Client: The target is a DUF72 domain-containing protein from Burkholderiales.

Target sequence: MSIEVGTASWTDATLIKSGRFYPKGCTSAEARLRFYSSQFPMVEVDASYYAMPSAATSALWAERTPEHFTFNVKAFRLFTGHQTERKFFPPDIQPLLPQSDKRNLYYRDVPPDIIDEMWRRFFEAL

Starting minibinder: MIFLSIDRPNFSFSVVLPPDATREELRDYRDEVMAAVRELLARAFDRIDRDDVRAYRTADGALIFYVTTSDGLRLVVRVDR

Co-folded model of the target and the binder:
Amino acid sequence: MSIEVGTASWTDATLIKSGRFYPKGCTSAEARLRFYSSQFPMVEVDASYYAMPSAATSALWAERTPEHFTFNVKAFRLFTGHQTERKFFPPDIQPLLPQSDKRNLYYRDVPPDIIDEMWRRFFEAL
Amino acid sequence: MIFLSIDRPNFSFSVVLPPDATREELRDYRDEVMAAVRELLARAFDRIDRDDVRAYRTADGALIFYVTTSDGLRLVVRVDR
Repeated sequence: MSIEVGTASWTDATLIKSGRFYPKGCTSAEARLRFYSSQFPMVEVDASYYAMPSAATSALWAERTPEHFTFNVKAFRLFTGHQTERKFFPPDIQPLLPQSDKRNLYYRDVPPDIIDEMWRRFFEAL
Repeated sequence: MIFLSIDRPNFSFSVVLPPDATREELRDYRDEVMAAVRELLARAFDRIDRDDVRAYRTADGALIFYVTTSDGLRLVVRVDR
């Protein structure tokens, strides 16, 4: 059994505003991630709920952290079964979505082939 | 709330499904989780709001606990069994 503790994001406003965690002058996103990962074994990535990360972004995360460090990446909101506005889908996918007067879609509203492609993109980026 | 983690070098993800843990499982791990959180927080942070602890099960069988500090920071605790 192992137990890992972290925070929701390493750039959380509460964490930064406390003034007790980050050293003075540690202000860039890179400097903060390098420092954070020296103090905690894991972090939750919440930004992925709103937009799937790119492979370039995840590669930078891996470069800036020790080998044992864990990113717990939150699933894109659609995958969680939560309502997702059409505008938050990738632009190339938006015209493929079912026609509806509703602004929000749920996981089950999206054609299976499109769901599979969105999962493939999510995994490929990570 | 559902999370995904990728289990690769420097990454871990899981799907956090609606709570599937029994009340007994939540009770059994809560004290160990809180002890680990307190030890880390004593070095960096002041307090834990004990009224806001939630637990979820991942698709790969881990437990995720959310603990909120009194100043609103969300702590995430992953327990791999």

Consultant: Nothing here is measured in a lab; every structure and effect is a computed prediction.

Client: What does P9K+V16L+A44H do to the binder?

Consultant: It is computed to be strongly favorable and becomes the template. The start has no reliable pose, but now H44, on binder helix 1, rests against target F21 and Q39 and hydrogen-bonds to Q39. Histidine offers a ring and polar atoms that alanine lacks. K9 and L16 make no consistent contact, so H44 is the plausible contributor, though it is not tested alone.

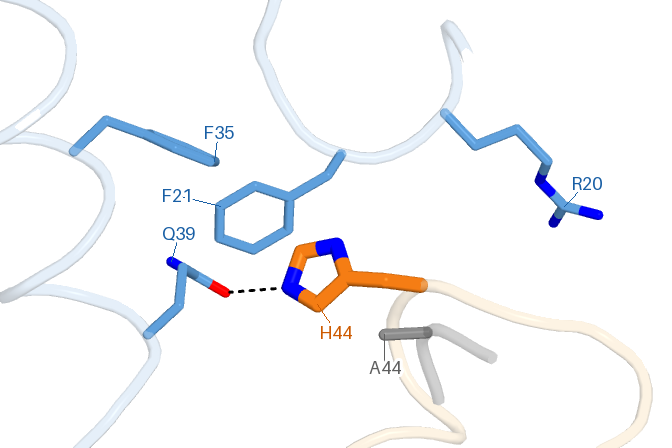
A44H near target R20, F21, F35 and Q39, with the old side chain gray, the new one orange and target residues blue. Throughout, dashed lines are the polar contacts of just the one model drawn; a bond that most other predictions lack is treated as absent in the text.

Client: How about F11Q+L73A?

Consultant: The pair is computed to be about neutral, so the template stays. Binder F11, on strand 2, lies against target S58, W61, F71 and L126; in a shifted pose, Q11 instead touches target F123 and hydrogen-bonds to its backbone. On strand 5, A73 keeps leucine's contact with target T14 but loses L15. New contacts, including a salt bridge from binder K9 to target E67, may offset the losses.

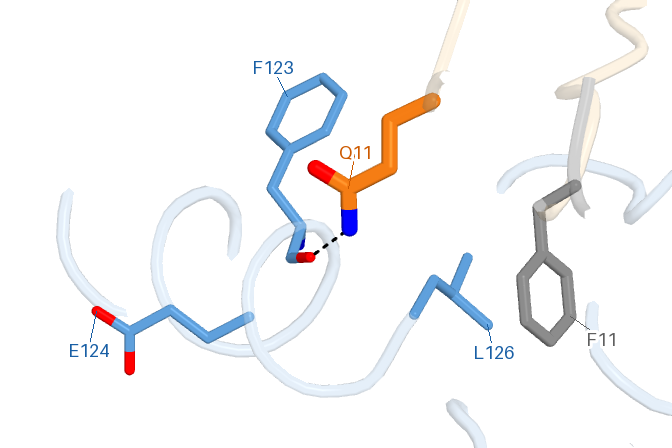
F11Q near target F123, E124 and L126, with the old binder laid onto the new pose.

Client: And F11N+S12Y?

Consultant: That is computed to be unfavorable and is dropped. Neither new residue holds a steady contact. The binder loses F11's aromatic packing and the backbone hydrogen bonds from S12 to target F71 and V73. Tyrosine can form those bonds too, so their loss suggests the strand is displaced, by either mutation or both.

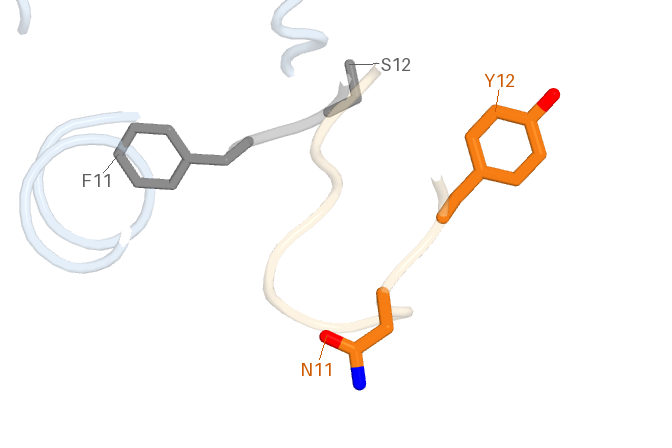
F11N+S12Y, with the old binder laid onto the new pose and no target residue close enough to draw.

Client: What happens with D46A+L73K?

Consultant: It is computed to be strongly unfavorable, with no dependable pose. Alanine removes the salt bridge from binder loop residue D46 to target R20, while lysine puts a charge where leucine meets target T14 and L15. Since alanine at 73 is tolerated in another combination, charge or length may matter there more than losing leucine.

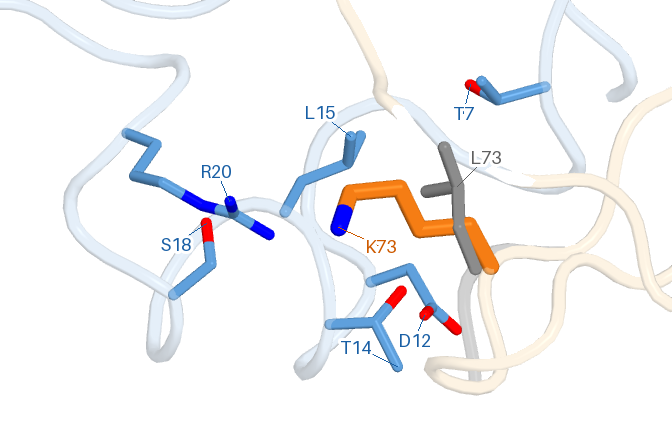
L73K near target T7, D12, T14, L15, S18 and R20.

Client: What about N10V+Y66R+R78F?

Consultant: This too is computed to be strongly unfavorable, and the pose becomes uncertain. In the template, loop residue N10 hydrogen-bonds to the backbone of target P66, E67 and F69, which valine's side chain cannot do. Binder Y66, on strand 4, packs and hydrogen-bonds with target E44, and binder R78 pairs with target E4 through the backbone. Any of these changes could be responsible.

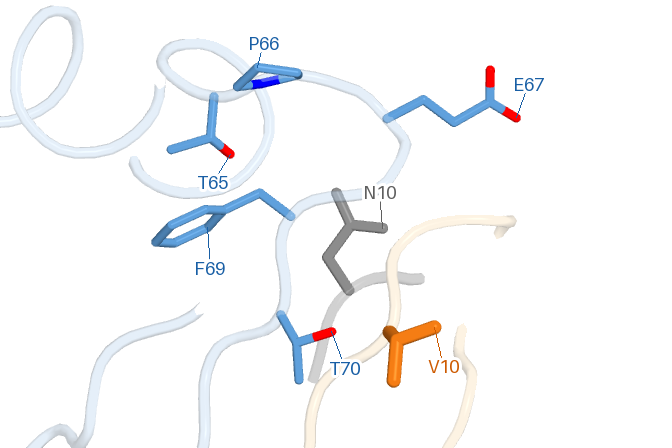
N10V near target T65, P66, E67, F69 and T70.

Client: How does Y66T+V76I+V77Y fare?

Consultant: It is computed to be strongly unfavorable, again without a reliable pose. Threonine is probably too short to replace tyrosine against target E44. On strand 5, binder V76 pairs with target G6 and touches A8 and E44, while binder V77 rests on target V5. Larger side chains might crowd this strand pairing.

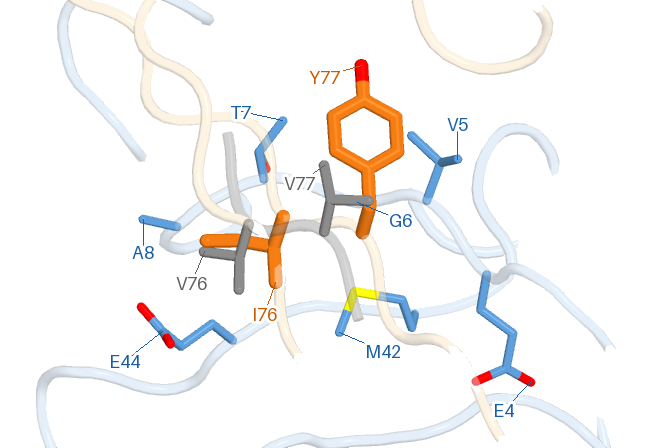
V76I+V77Y near target residues E4 to A8, M42 and E44.

Client: And F13I+D71N?

Consultant: The pair is computed to be favorable and becomes the template. On strand 2, I13 keeps phenylalanine's contacts with target F122 and F123, giving up V73 for A75 and L126. Binder S14 also gains backbone hydrogen bonds to target V73 and A75, so the branched side chain may let the strand settle. Loop position 71 only grazes target T14 either way, but its share cannot be separated.

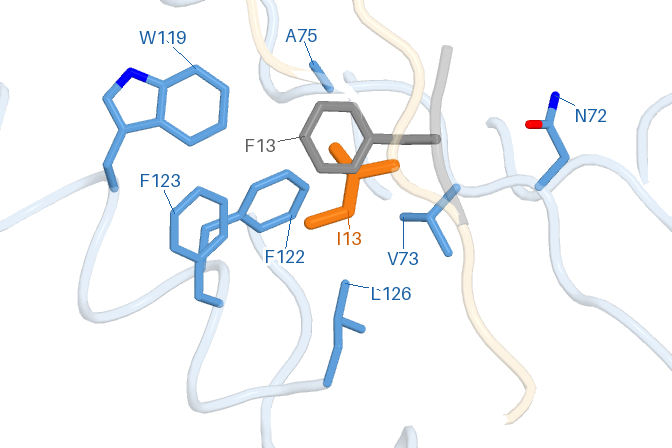
F13I near target N72, V73, A75, W119, F122, F123 and L126.

Client: What does S14I do alone?

Consultant: It is computed to be favorable and is carried forward. Binder I14 preserves the backbone bonds to target V73 and A75 and adds packing against N72 and V73. Isoleucine suits strands and covers more surface than serine, which likely explains the gain. Elsewhere, binder G72 gains a hydrogen bond to target T14.

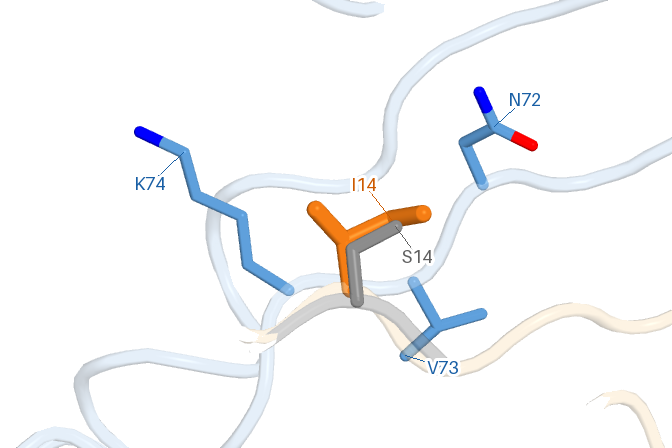
S14I near target N72, V73 and K74.

Client: How about A36F+R78V?

Consultant: That is computed to be strongly unfavorable. On helix 1, A36 only brushes target I3 and V5, whereas F36 packs against I3. Binder V78 retains the backbone pairing with target E4, and binder I14 loses its packing with target V73. These modest changes do not explain so large a decline.

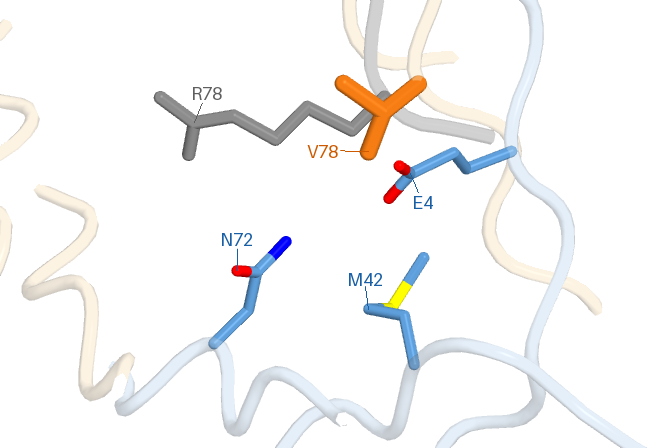
R78V near target E4, M42 and N72.

Client: And R8Y+E32L+Y66S?

Consultant: The set is computed to be strongly unfavorable, leaving no trustworthy pose. Binder R8, on strand 1, hydrogen-bonds to the backbone of target E124 and L126, which tyrosine may not reproduce. Helix residue E32 hardly reaches target M1 and I3. Serine removes the ring that meets target E44. Each set replacing Y66 loses the pose, though always with other mutations present.

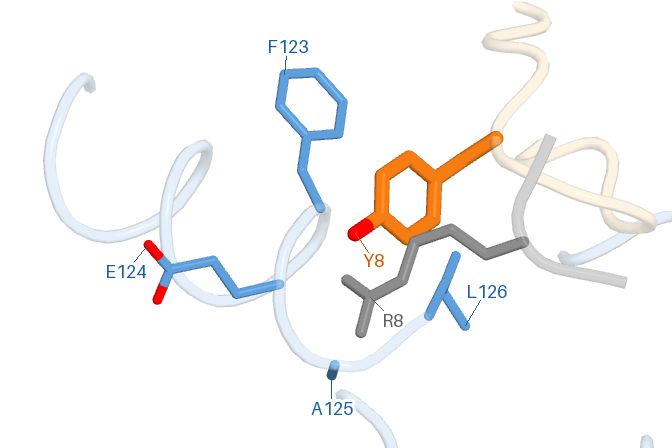
R8Y near target F123, E124, A125 and L126, with the variant laid onto the earlier pose.

Client: What about R74H?

Consultant: It is computed to be essentially neutral, and the template keeps arginine. On strand 5, H74 retains the backbone pairing with target A8 but loses packing there and the salt bridges to target D12 and D46. Those charge pairs apparently add little, perhaps because water competes for them.

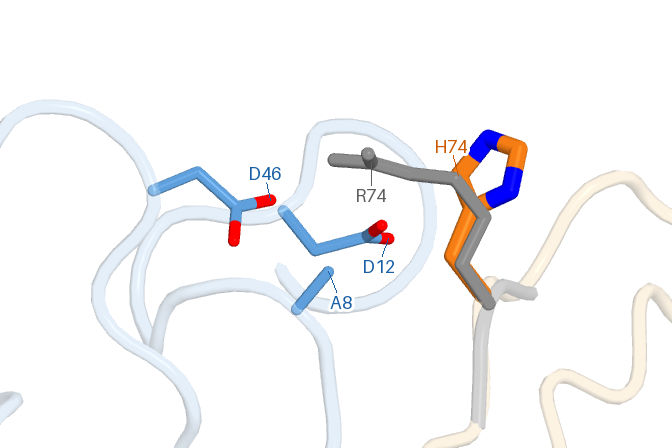
R74H near target A8, D12 and D46.

Client: How does S12T+L40A turn out?

Consultant: It is computed to be favorable and becomes the template. Binder T12 keeps the backbone bonds to target F71 and V73, and its branching may steady the strand. On helix 1, A40 still touches target V5 but no longer F40. Binder I14 trades packing with target V73 for K74, and binder N71 gains a hydrogen bond to target T14. Neither mutation can be credited alone.

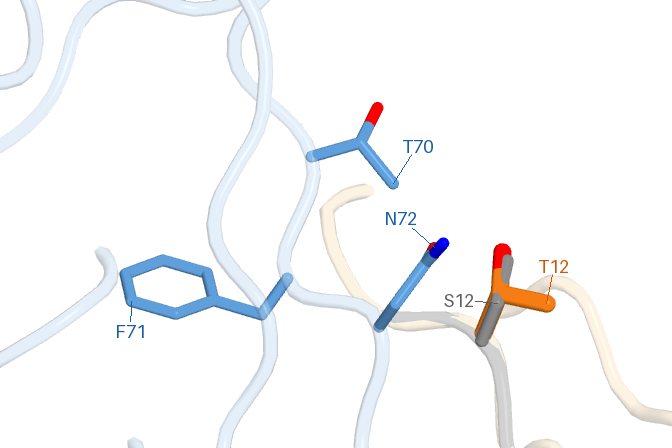
S12T near target T70, F71 and N72.

Client: And F45G?

Consultant: The effect is computed to be about neutral, so F45 stays. Glycine gives up most of this loop position's contact with target R20, and binder H44 loses its hydrogen bond to target Q39. New packing of binder F11 with target W61 and binder L73 with target T7 may compensate.

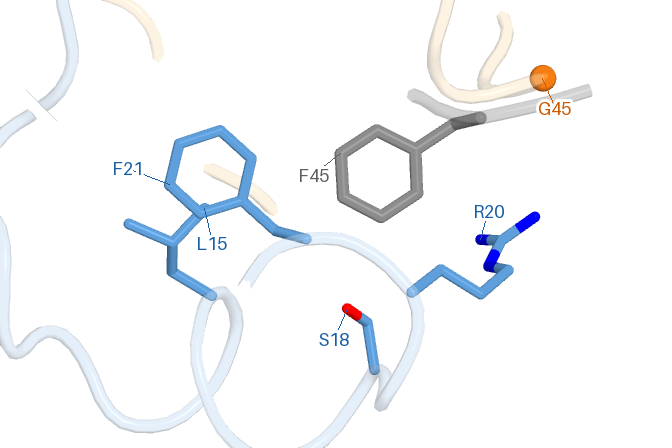
F45G near target L15, S18, R20 and F21.

Client: What comes of L4V+A40R+D46L?

Consultant: It is computed to make little difference, and the template stands. Binder position 4 loses a marginal contact with target W119. R40 keeps target V5, reaches F40 and hydrogen-bonds to the Q39 backbone, so a long side chain fits here. L46 forfeits the salt bridge to target R20 and just grazes S18. Either the changes cancel or that bridge matters little.

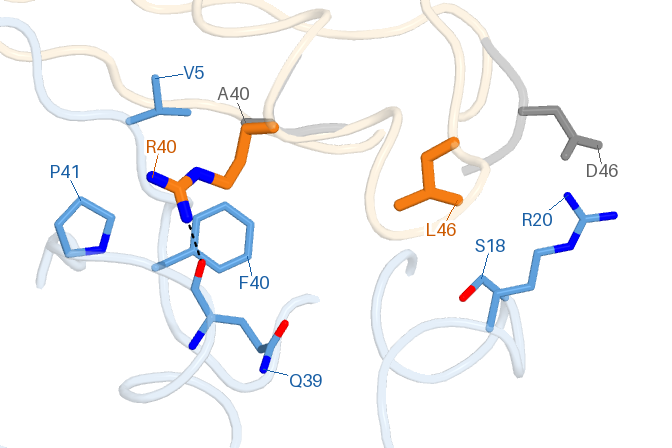
A40R+D46L near target V5, S18, R20, Q39, F40 and P41.

Client: How about D7N+F11N+V37A?

Consultant: That is computed to be strongly unfavorable. Binder positions 7 and 37 make at most faint contacts before and after. N11, however, merely brushes target L126, where phenylalanine packs against S58, A62, F71 and L126. Binder N10 also loses its pairing with target F71. Both trials containing F11N decline, suggesting asparagine suits this largely nonpolar patch poorly, although glutamine is tolerated in a shifted pose.

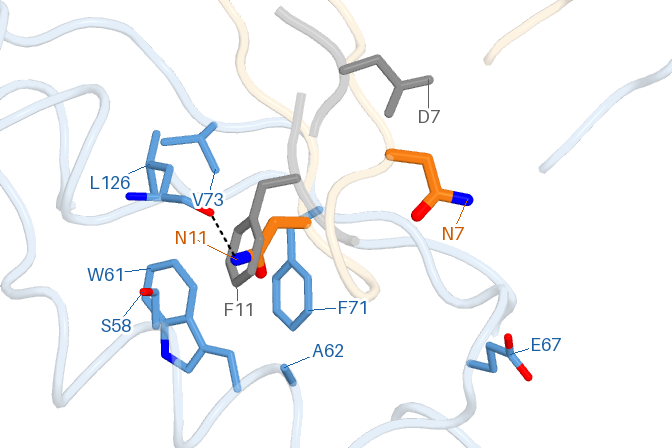
F11N+D7N near target S58, W61, A62, E67, F71, V73 and L126.

Client: And V79E?

Consultant: It is computed to be strongly unfavorable. Binder V79, on strand 5, lies against target M1 and I3; glutamate keeps only M1. Binder I14 and V76 also lose packing with target K74 and T7, respectively. A charge probably fits badly against these nonpolar neighbors, and glutamate favors strands less than valine does.

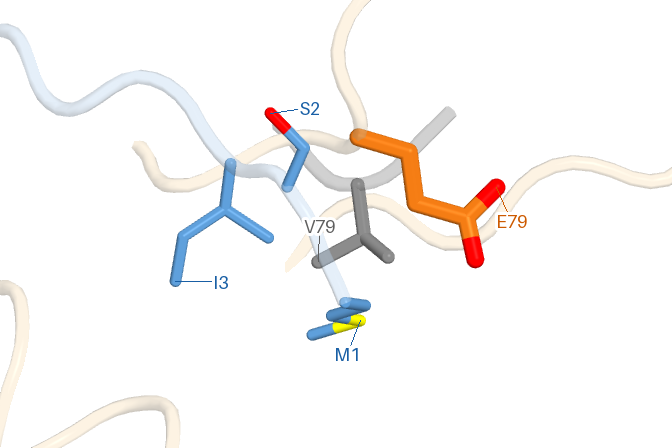
V79E near target M1, S2 and I3.

Client: Which design is best overall?

Consultant: The template carrying P9K+S12T+F13I+S14I+V16L+L40A+A44H+D71N. It is computed to be far more favorable than the start, with a confidently predicted interface.

Final sequence: MIFLSIDRKNFTIIVLLPPDATREELRDYRDEVMAAVREALARHFDRIDRDDVRAYRTADGALIFYVTTSNGLRLVVRVDR

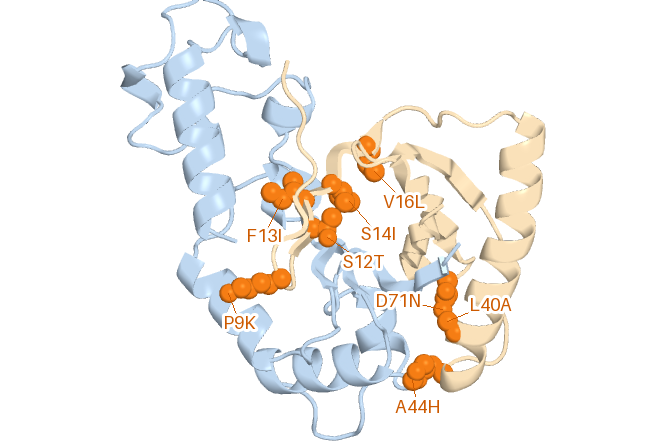
The whole final complex, with the target pale blue, the binder pale orange and side chains differing from the start as orange spheres.

Client: What does this target want from a binder?

Consultant: The predictions favor backbone pairing along two target strands. Binder residues 10, 12 and 14 pair with target F71, V73 and A75, while binder residues 74, 76, 78 and 80 pair with target A8, G6, E4 and S2.

Branched side chains suit these binder strands. The clearest evidence is for I14 against target N72 and K74, and for V79 against target M1 and I3. Binder T12, I13 against target F122 and F123, and H44 against target F21 and Q39 each arrive within favorable combinations. Binder F11 covers the patch around target F71, and N10, Y66 and the valines at 76 and 77 look worth keeping, though they are only changed in groups.

The predictions argue against glutamate at binder position 79 and, less directly, against asparagine at 11, lysine at 73 and extra bulk at 12, 36, 76 or 77. Binder positions 40, 45, 46 and 74 appear more forgiving, so strand pairing and snug nonpolar packing seem to matter more than salt bridges.